# Side-chain replacements in a minibinder against an acyl-CoA thioester hydrolase

The target was an acyl-CoA thioester hydrolase from Bacillaceae.

Target sequence: MHDLLSNVVVAEQVDYNQHMNDAAYYKVFSEAGFSFTDDLGMGQRERDEYGTTIFTLETHVVYVKEIREGEHFTVHGRILDYDKKRIHLFMEMRNDQHEKLATAETMLMAINQKERKAGHFPDVVYENIQSFAEETREQTWPKEAGRRIGIRQRKGT

Starting binder: NDDEKYTLIIRITLYDEDGDELYASSNSMMLTGSELEELDVDEVVGMYLDLSIEYKGYEKSEIDSALIRIILFDENNKELIDTEYEVKMEDLQ

Backbone model:
């Protein structure tokens, strides 16, 4: 997995219970996602240059273990799947003991800025996507990936 | 550049006519203050809503309304805006 972010929880990120709040998790994973796309060659300058941006279409966050102010965390990411328009990105947030704190399963889409609709990744970016995806191709998917949210009644077998 | 960096988060929740949630997603953007000043937030919301509907393969007749939540952070993780509003499907194109 790629290292995307390393930081310490600050006072602005915690709620009354001194645990990281939901909006703060969204911001952390947003920053990590930008770091990831920057590594692919789609940083802010490149987006402007290409006339292509990236939208997050869907994010599913799973909260595993709480984190408090002053605790250190890292975020790592890998590509689960992709095509010329989309990246299925999986990110994990971990503490210094390598315990999983949260995960974010994200669908990213290339957007043509002028046409204001789905576009394609530039060829050089797509080659980077392919290279990154190949690094983890043989690894099994995380158990949180592809999980459907819901309460489901099952009939007997 | 001297511009501060902001994080804009747009969450969309789609509902059917019975008030049941069909779909929930979020989009995030990192913007300079200059980019934020030039941003047409309503246009971005509209485009993101259209893409979300298309991505999930919904027919517009399946959707009654959307709840839009807009969250803005400064570079110090301070939440500057956290508002929400409803849009009826009949008001969409």
């Amino acid at each position: 997995m790629h290292d995307l972010l390393s930081n310490v929880v600050v006072a602005e990120q915690v709620d009354y219970n001194q645990h990281m709040n939901d909006a703060a998790y969204y911001k952390v994973f947003s920053e990590a996602g930008f770091s990831f796309t920057d590594d692919l060659g789609m940083g802010q300058r490149e987006r402007d240059e290409y006339g292509t941006t990236i939208f997050t279409l869907e994010t599913h966050v799973v909260y595993v273990k709480e984190i408090r102010e002053g605790e250190h965390f890292t975020v790592h990411g890998r590509i689960l799947d992709y095509d010329k328009k989309r990246i299925h990105l999986f990110m994990e947030m971990r503490n210094d003991q390598h315990e999983k704190l949260a995960t974010a399963e994200t669908m990213l889409m290339a957007i043509n800025q002028k046409e204001r609709k789905a576009g394609h990744f530039p060829d050089v970016v797509y080659e980077n996507i392919q290279s990154f995806a190949e690094e983890t191709r043989e690894q099994t998917w995380p158990k949180e990936a592809g999980r459907r949210i819901g309460i489901r009644q099952r009939k007997g077998t | 550049n001297d511009d501060e960096k902001y994080t804009l988060i747009i969450r969309i929740t789609l509902y059917d006519e019975d008030g049941d949630e069909l779909y929930a997603s979020s989009n995030s953007m990192m913007l300079t203050g200059s980019e934020l000043e030039e941003l047409d937030v309503d246009e971005v919301v509209g485009m993101y809503l259209d893409l979300s509907i298309e991505y999930k393969g919904y027919e517009k007749s399946e959707i009654d309304s959307a709840l839009i939540r807009i969250i803005l952070f400064d570079e110090n993780n301070k939440e500057l805006i956290d508002t929400e509003y409803e849009v009826k499907m009949e008001d969409l194109q």

Binding was never measured, and every structure and outcome described here came from computational prediction.

## Round 1: Met30Tyr

Against the starting binder, the first incumbent, Met30Tyr was at a predicted disadvantage. Met30, on the binder's second strand, had packed against the target's Phe34. The variant could not be placed confidently on the target, perhaps because a broad, rigid ring fitted poorly where an aliphatic chain had lain.

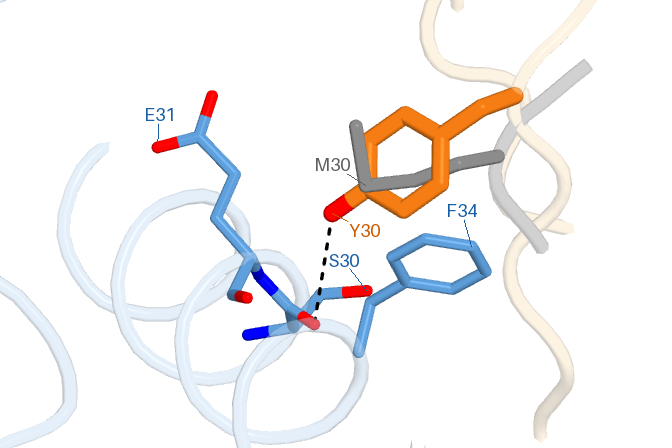
Met30Tyr near the target's Ser30, Glu31 and Phe34, with the old side chain gray, the new one orange and target residues blue. Here and below, any dashes link polar atoms that lie close in one sampled model; the discussion ignores those that don't recur across predictions.

## Round 2: Glu35Ile

With Glu35Ile installed, the design was predicted to be an inferior binder. Glu35, in the binder's first helix, had sat near the like charge of the target's Asp48. Removing that pairing might have eased repulsion, yet no reliable binding arrangement emerged, and the contacts did not explain why.

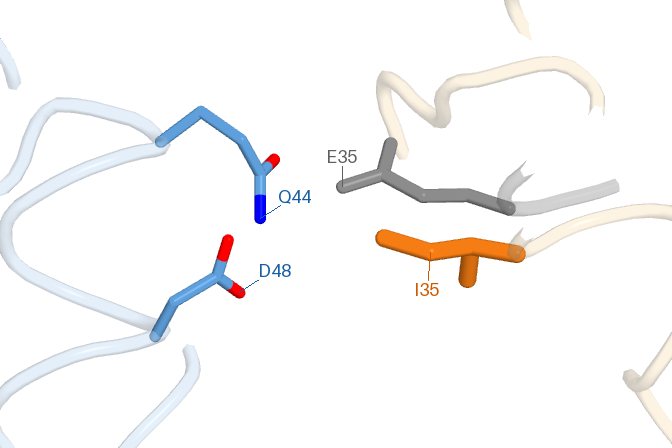
Glu35Ile beside the target's Gln44 and Asp48.

## Round 3: Phe73Tyr

The modelled grip of the Phe73Tyr variant loosened greatly. Phe73, on the binder's third strand, had rested against the target's Ala23 and Lys27. Tyrosine added only a hydroxyl but left the docking uncertain, which suggested little tolerance for extra length or polarity there.

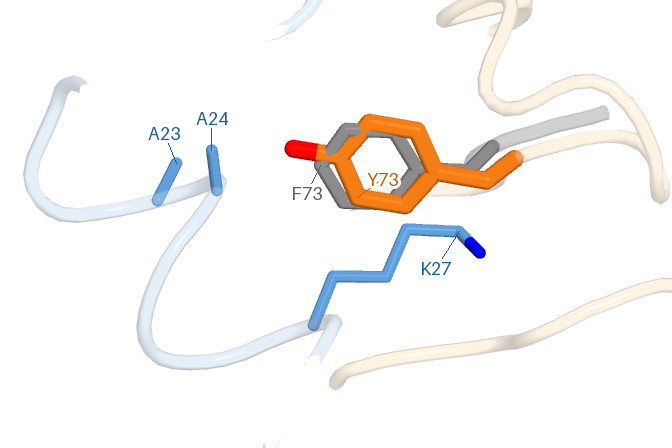
Phe73Tyr with the target's Ala23, Ala24 and Lys27.

## Round 4: Glu43Asn and Phe73Glu

For Glu43Asn with Phe73Glu, the computed verdict was strongly destabilizing for binding. Glu43, in the binder's second helix, had formed a salt bridge with the target's Arg116. The pair removed both that charge and the ring lying against the target's Ala23 and Lys27. No dependable complex resulted, and either change could have been responsible.

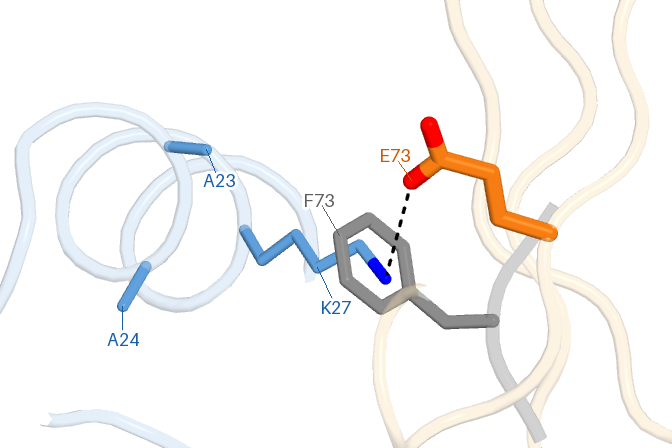
Phe73Glu with the target's Ala23, Ala24 and Lys27.

## Round 5: Tyr55Arg

The predicted outcome of Tyr55Arg was a large loss of engagement. Tyr55, in the binder's second helix, had packed on the target's Leu57, Glu58 and Met107. Arginine might have paired with the glutamate, but the variant found no convincing placement. This partly nonpolar surface seemed to prefer an aromatic ring to a flexible cation.

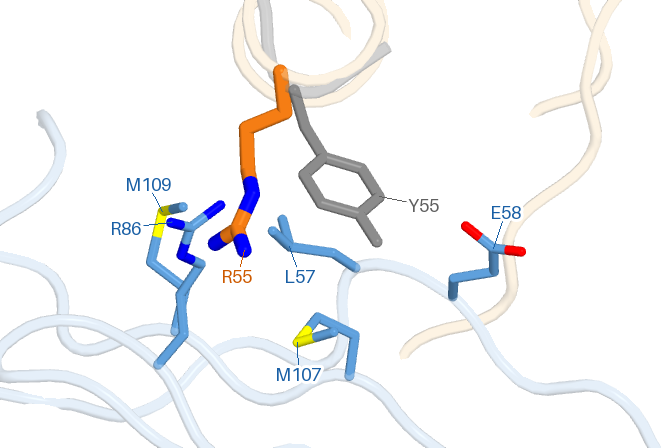
Tyr55Arg overlaid on the earlier pose, with the target's Leu57, Glu58, Arg86, Met107 and Met109.

## Round 6: Ser26Thr and Lys56Gln

With Ser26Thr and Lys56Gln together, the predicted strength of binding grew. Ser26, on the binder's second strand, had only grazed the target's Thr56 and Thr59, whereas threonine, larger by a methyl group, packed on the target's Tyr26. In the binder's second helix, position 56 traded a salt bridge with the target's Glu58 for a hydrogen bond to the backbone of its Leu57.

The binder's Tyr55 also exchanged contacts with the target's Leu57 and Glu58 for Met109 and Ala118, while the binder's Tyr48 lost its hydrogen bond to the target's Thr56 backbone. Neither replacement could be credited alone, and both entered the new incumbent.

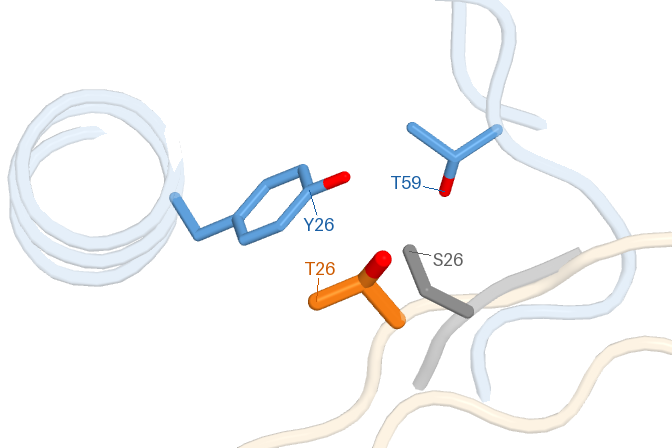
Ser26Thr with the target's Tyr26 and Thr59.

## Round 7: Met30Leu

Set against the incumbent, Met30Leu held a large predicted advantage. Leucine packed on the target's Phe34 just as methionine had, so the contacts alone did not explain the gain. A compact, branched chain may have fitted the ring better than either flexible methionine or bulky tyrosine. Leu30 was carried forward.

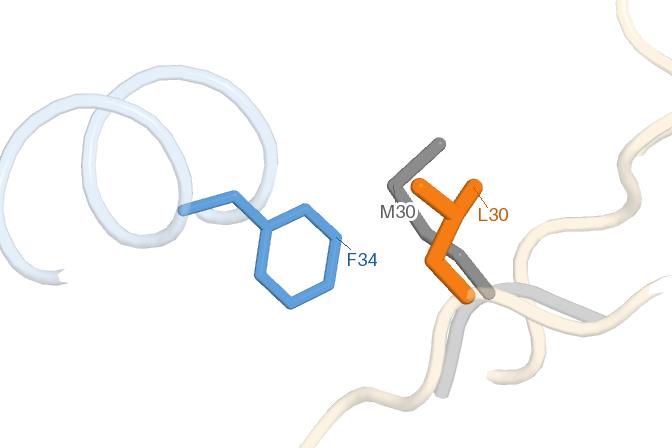
Met30Leu against the target's Phe34.

## Round 8: Glu43Met

Once Glu43Met was installed, the model indicated a far inferior binder. Methionine still touched the target's Arg116 but could not form glutamate's salt bridge. The backbone hydrogen bond from the binder's Ala24 to the target's Thr59 also vanished, as did packing of the binder's Ser28 on the target's Phe34. The charge pair apparently helped to seat the wider interface.

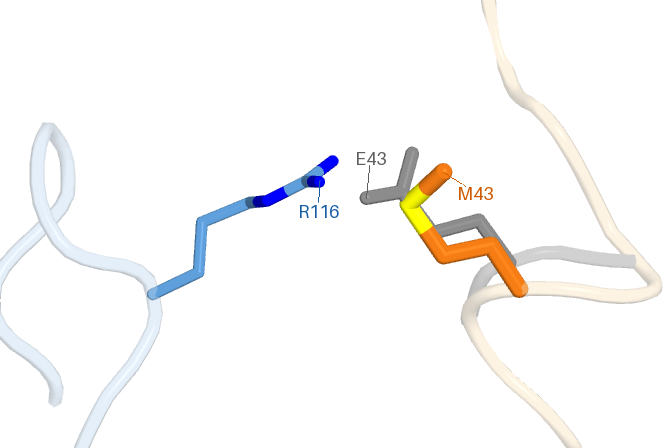
Glu43Met and the target's Arg116, with the old binder overlaid on the new pose.

## Round 9: Ser25Arg and Asn77Gln

The variant carrying Ser25Arg and Asn77Gln had a much looser predicted grip. The binder's Ser25 had lightly brushed the target's strand from Thr56 to Thr59. Asn77, in a binder loop, had packed on the target's Gln13 and hydrogen-bonded to its Lys27. The variant's position was unresolved. Arginine may have crowded the strand, or the longer amide may have overshot its partner.

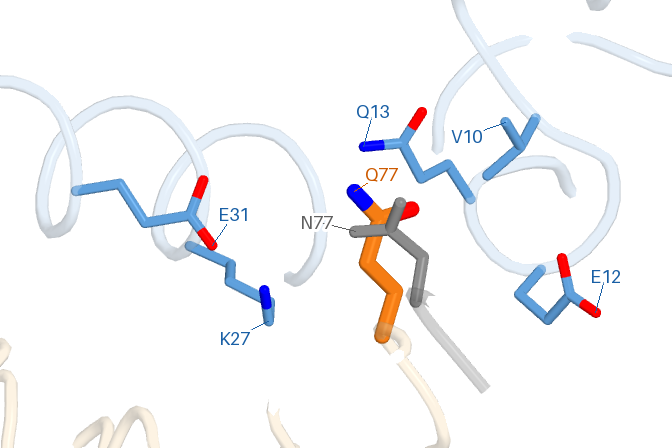
Asn77Gln among the target's Val10, Glu12, Gln13, Lys27 and Glu31.

## Round 10: Tyr23Phe and Asn77Gly

The combination of Tyr23Phe and Asn77Gly was judged strongly destabilizing for modelled binding. Phenylalanine, on the binder's second strand, kept tyrosine's packing on the target's Glu58. Glycine gave up asparagine's contact with the target's Gln13 and hydrogen bond to Lys27, scarcely reaching Glu12 and Lys27.

The binder's Ile9 also left the target's Lys27, and its Ala24 and Thr26 lost their backbone hydrogen bonds to the target's Thr59. The missing amide was a plausible cause, although this pair did not isolate it.

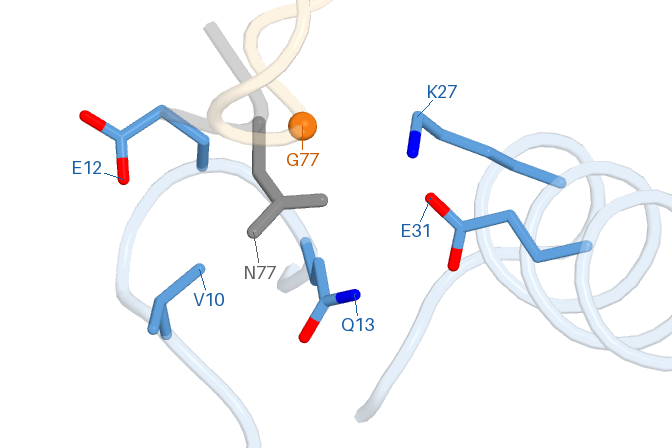
Asn77Gly among the target's Val10, Glu12, Gln13, Lys27 and Glu31.

## Round 11: Thr26Ser and Asn77Val

Thr26Ser with Asn77Val brought a large loss in computed engagement. The binder's Thr26 had packed on the target's Tyr26 and Thr59, and serine offered less surface for this. Valine had no side-chain group to replace Asn77's hydrogen bond to the target's Lys27. The complex was too uncertain to show which mattered more.

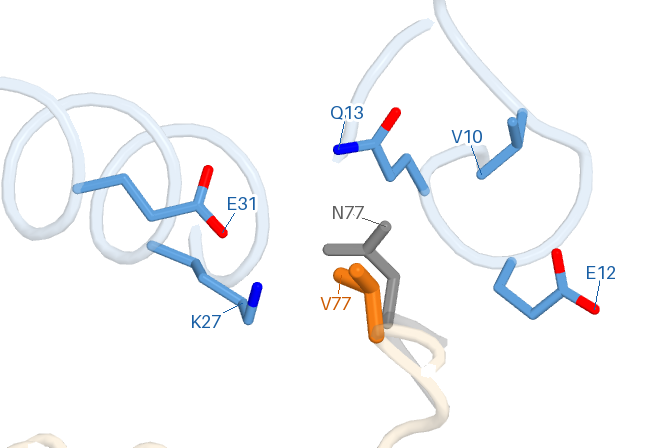
Asn77Val overlaid on the earlier pose, with the target's Val10, Glu12, Gln13, Lys27 and Glu31.

## Round 12: Tyr55Thr

For the Tyr55Thr variant, the expected strength of binding shrank sharply. Tyrosine had packed on the target's Leu57, Met109 and Ala118 and hydrogen-bonded to the Ala118 backbone. Threonine made no lasting contact. The binder's Ala24 and Asn27 also lost their hydrogen bonds to the target's Thr59 and Thr56, respectively. Taken with the arginine result, this suggested a need for both reach and an aromatic face.

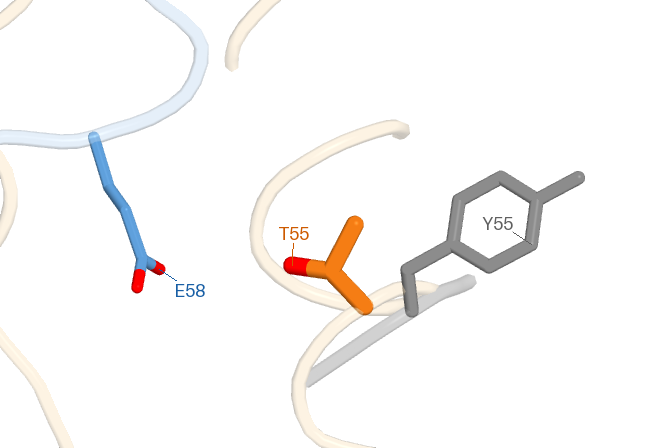
Tyr55Thr and the target's Glu58, with the old binder overlaid on the new pose.

## Round 13: Leu51Ala

Between Leu51Ala and the incumbent, the predicted advantage lay heavily with the incumbent. Leu51, in the binder's second helix, had packed on the target's Phe55 and Ile111, whereas alanine merely grazed the target's Leu57. The binder's Glu43 lost its salt bridge and Ala24 its backbone hydrogen bond, while its Glu35 approached the like-charged Asp48 of the target. Emptying this hydrophobic site probably unsettled the surrounding contacts.

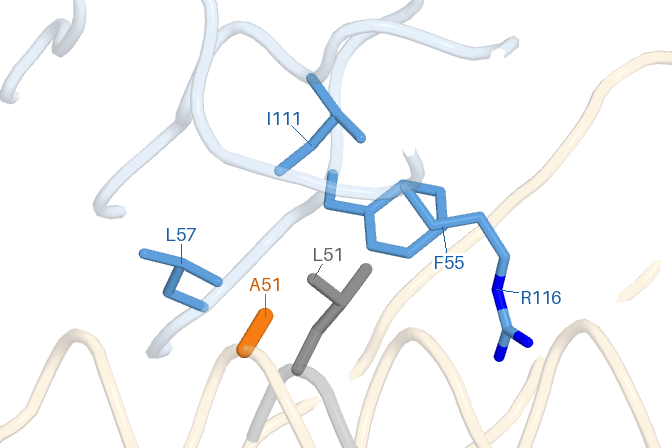
Leu51Ala with the target's Phe55, Leu57, Ile111 and Arg116.

## Round 14: Thr26Leu

With Thr26Leu in place, the design was computed to be a superior binder. Leucine preserved the packing on the target's Tyr26 and Thr59 and the backbone hydrogen bond to Thr59. The binder's Thr7 gained contact with the target's Phe34, and its Asn77 gained packing on the target's Val10 and Lys27. The larger nonpolar side chain may have filled the site more completely. This variant became the incumbent.

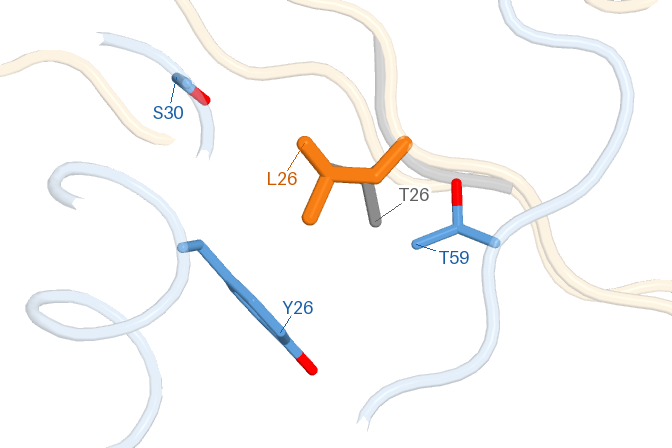
Thr26Leu with the target's Tyr26, Ser30 and Thr59.

## Round 15: Leu26Met and Phe73Asn

The predicted grip slackened greatly with Leu26Met and Phe73Asn. Methionine replaced the branched chain lying on the target's Tyr26 and Thr59, and a small amide replaced the ring on its Ala23 and Lys27. No trustworthy placement emerged. The result matched the earlier losses on replacing Phe73, so it said little about methionine itself.

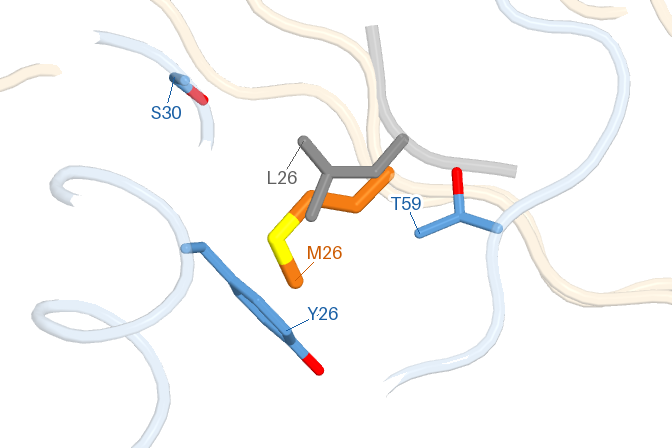
Leu26Met overlaid on the earlier pose, with the target's Tyr26, Ser30 and Thr59.

## Round 16: Ile71Gln

The computed verdict on Ile71Gln was that it severely destabilized binding. Ile71, on the binder's third strand, had packed on the target's Ala23 and Tyr26. Glutamine left no well-defined complex, plausibly because a polar amide was a poor partner for a methyl group and an aromatic ring.

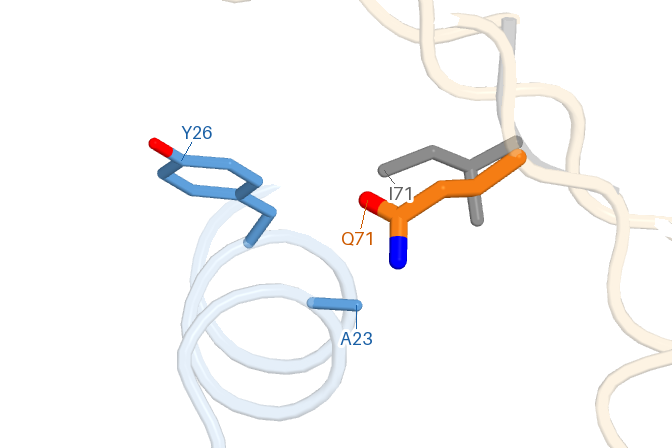
Ile71Gln overlaid on the earlier pose, with the target's Ala23 and Tyr26.

## Round 17: Leu26Asn

For predicted engagement of the target, Leu26Asn was a major loss. Asparagine still touched the target's Tyr26 but lost both the packing and the backbone hydrogen bond at Thr59, and the binder shifted. The binder's Ala24, Thr7 and Tyr55 lost contacts with the target's Thr59, Phe34 and Lys117, respectively. Its Met47 gained packing on the target's Phe55, while its Glu35 neared the target's Asp48. Since asparagine resembles leucine in shape, polarity was the likely problem.

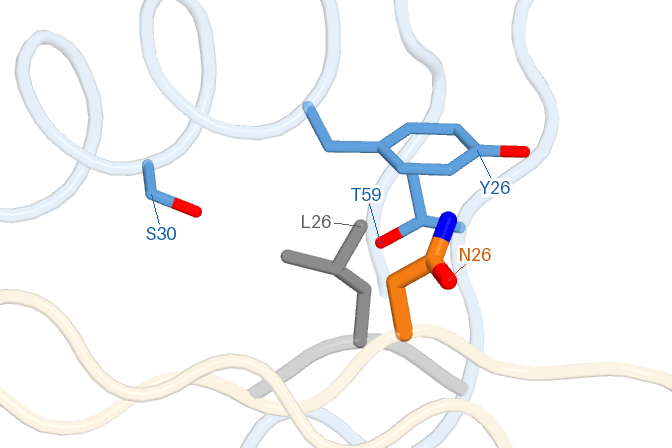
Leu26Asn with the target's Tyr26, Ser30 and Thr59.

## Round 18: Tyr23Phe and Arg69Tyr

With Tyr23Phe and Arg69Tyr, the modelled strength of binding shrank. Phenylalanine still packed on the target's Glu58 but lost tyrosine's packing on Leu57 and hydrogen bond to its backbone. On the binder's third strand, position 69 exchanged a salt bridge with the target's Asp22 for packing on its Tyr26.

The binder's Leu26 gained a backbone hydrogen bond to the target's Thr56, and its Gln56 packed on the target's Leu57. These gains apparently fell short of the losses, which could not be apportioned between the replacements.

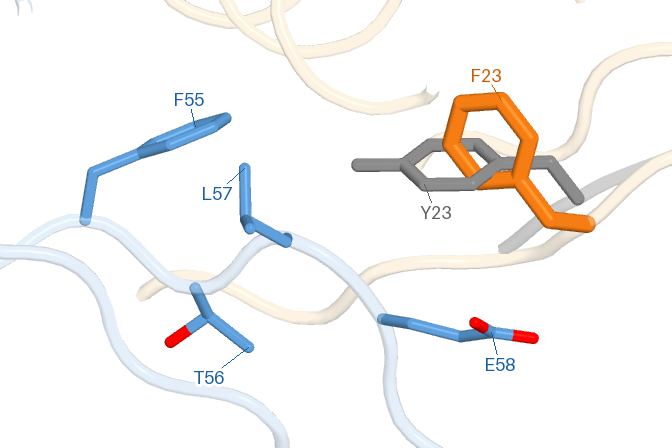
Tyr23Phe beside the target's Phe55, Thr56, Leu57 and Glu58.

## The final design

The best design was the incumbent from round 14, which differed from the start by Ser26Leu, Met30Leu and Lys56Gln. It was predicted to bind far better than the starting binder, with a confidently modelled interface.

Final binder: NDDEKYTLIIRITLYDEDGDELYASLNSMLLTGSELEELDVDEVVGMYLDLSIEYQGYEKSEIDSALIRIILFDENNKELIDTEYEVKMEDLQ

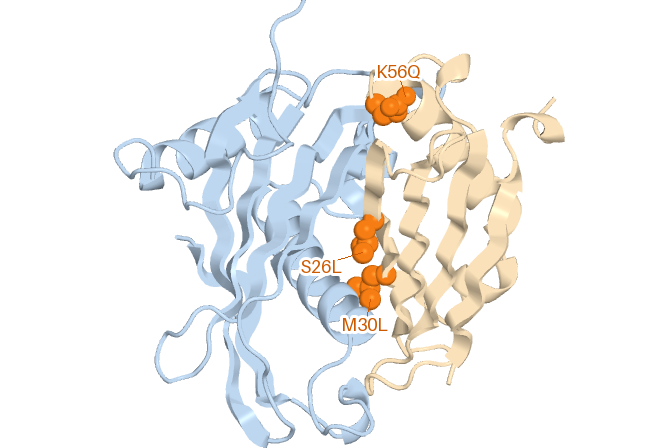
The whole final complex, with the target pale blue, the binder pale orange and side chains that differ from the start as orange spheres.

## What the target wanted from a binder

The predictions favored branched, nonpolar side chains against the target's helical surface: the binder's Leu26 on Tyr26 and Thr59, Leu30 on Phe34, and Ile71 on Ala23 and Tyr26. Beside these, the binder's Phe73 suited the target's Ala23 and Lys27. From the binder's second helix, they favored Leu51 on the target's Phe55 and Ile111, and aromatic Tyr55 reaching Leu57, Met109 and Ala118.

Among polar contacts, the models favored an acid at binder position 43 facing the target's Arg116, and backbone hydrogen bonds from binder positions 24 and 26 to the target's Thr59, which were often lost in weaker variants. Support for keeping the binder's Tyr23, Ser25, Gln56, Arg69 and Asn77 was less direct, since these positions changed only in pairs.

The predictions argued against polar amides at binder positions 26 and 71, tyrosine at 30 or 73, isoleucine at 35, loss of the charge at 43, a small side chain at 51, and a short or positively charged one at 55.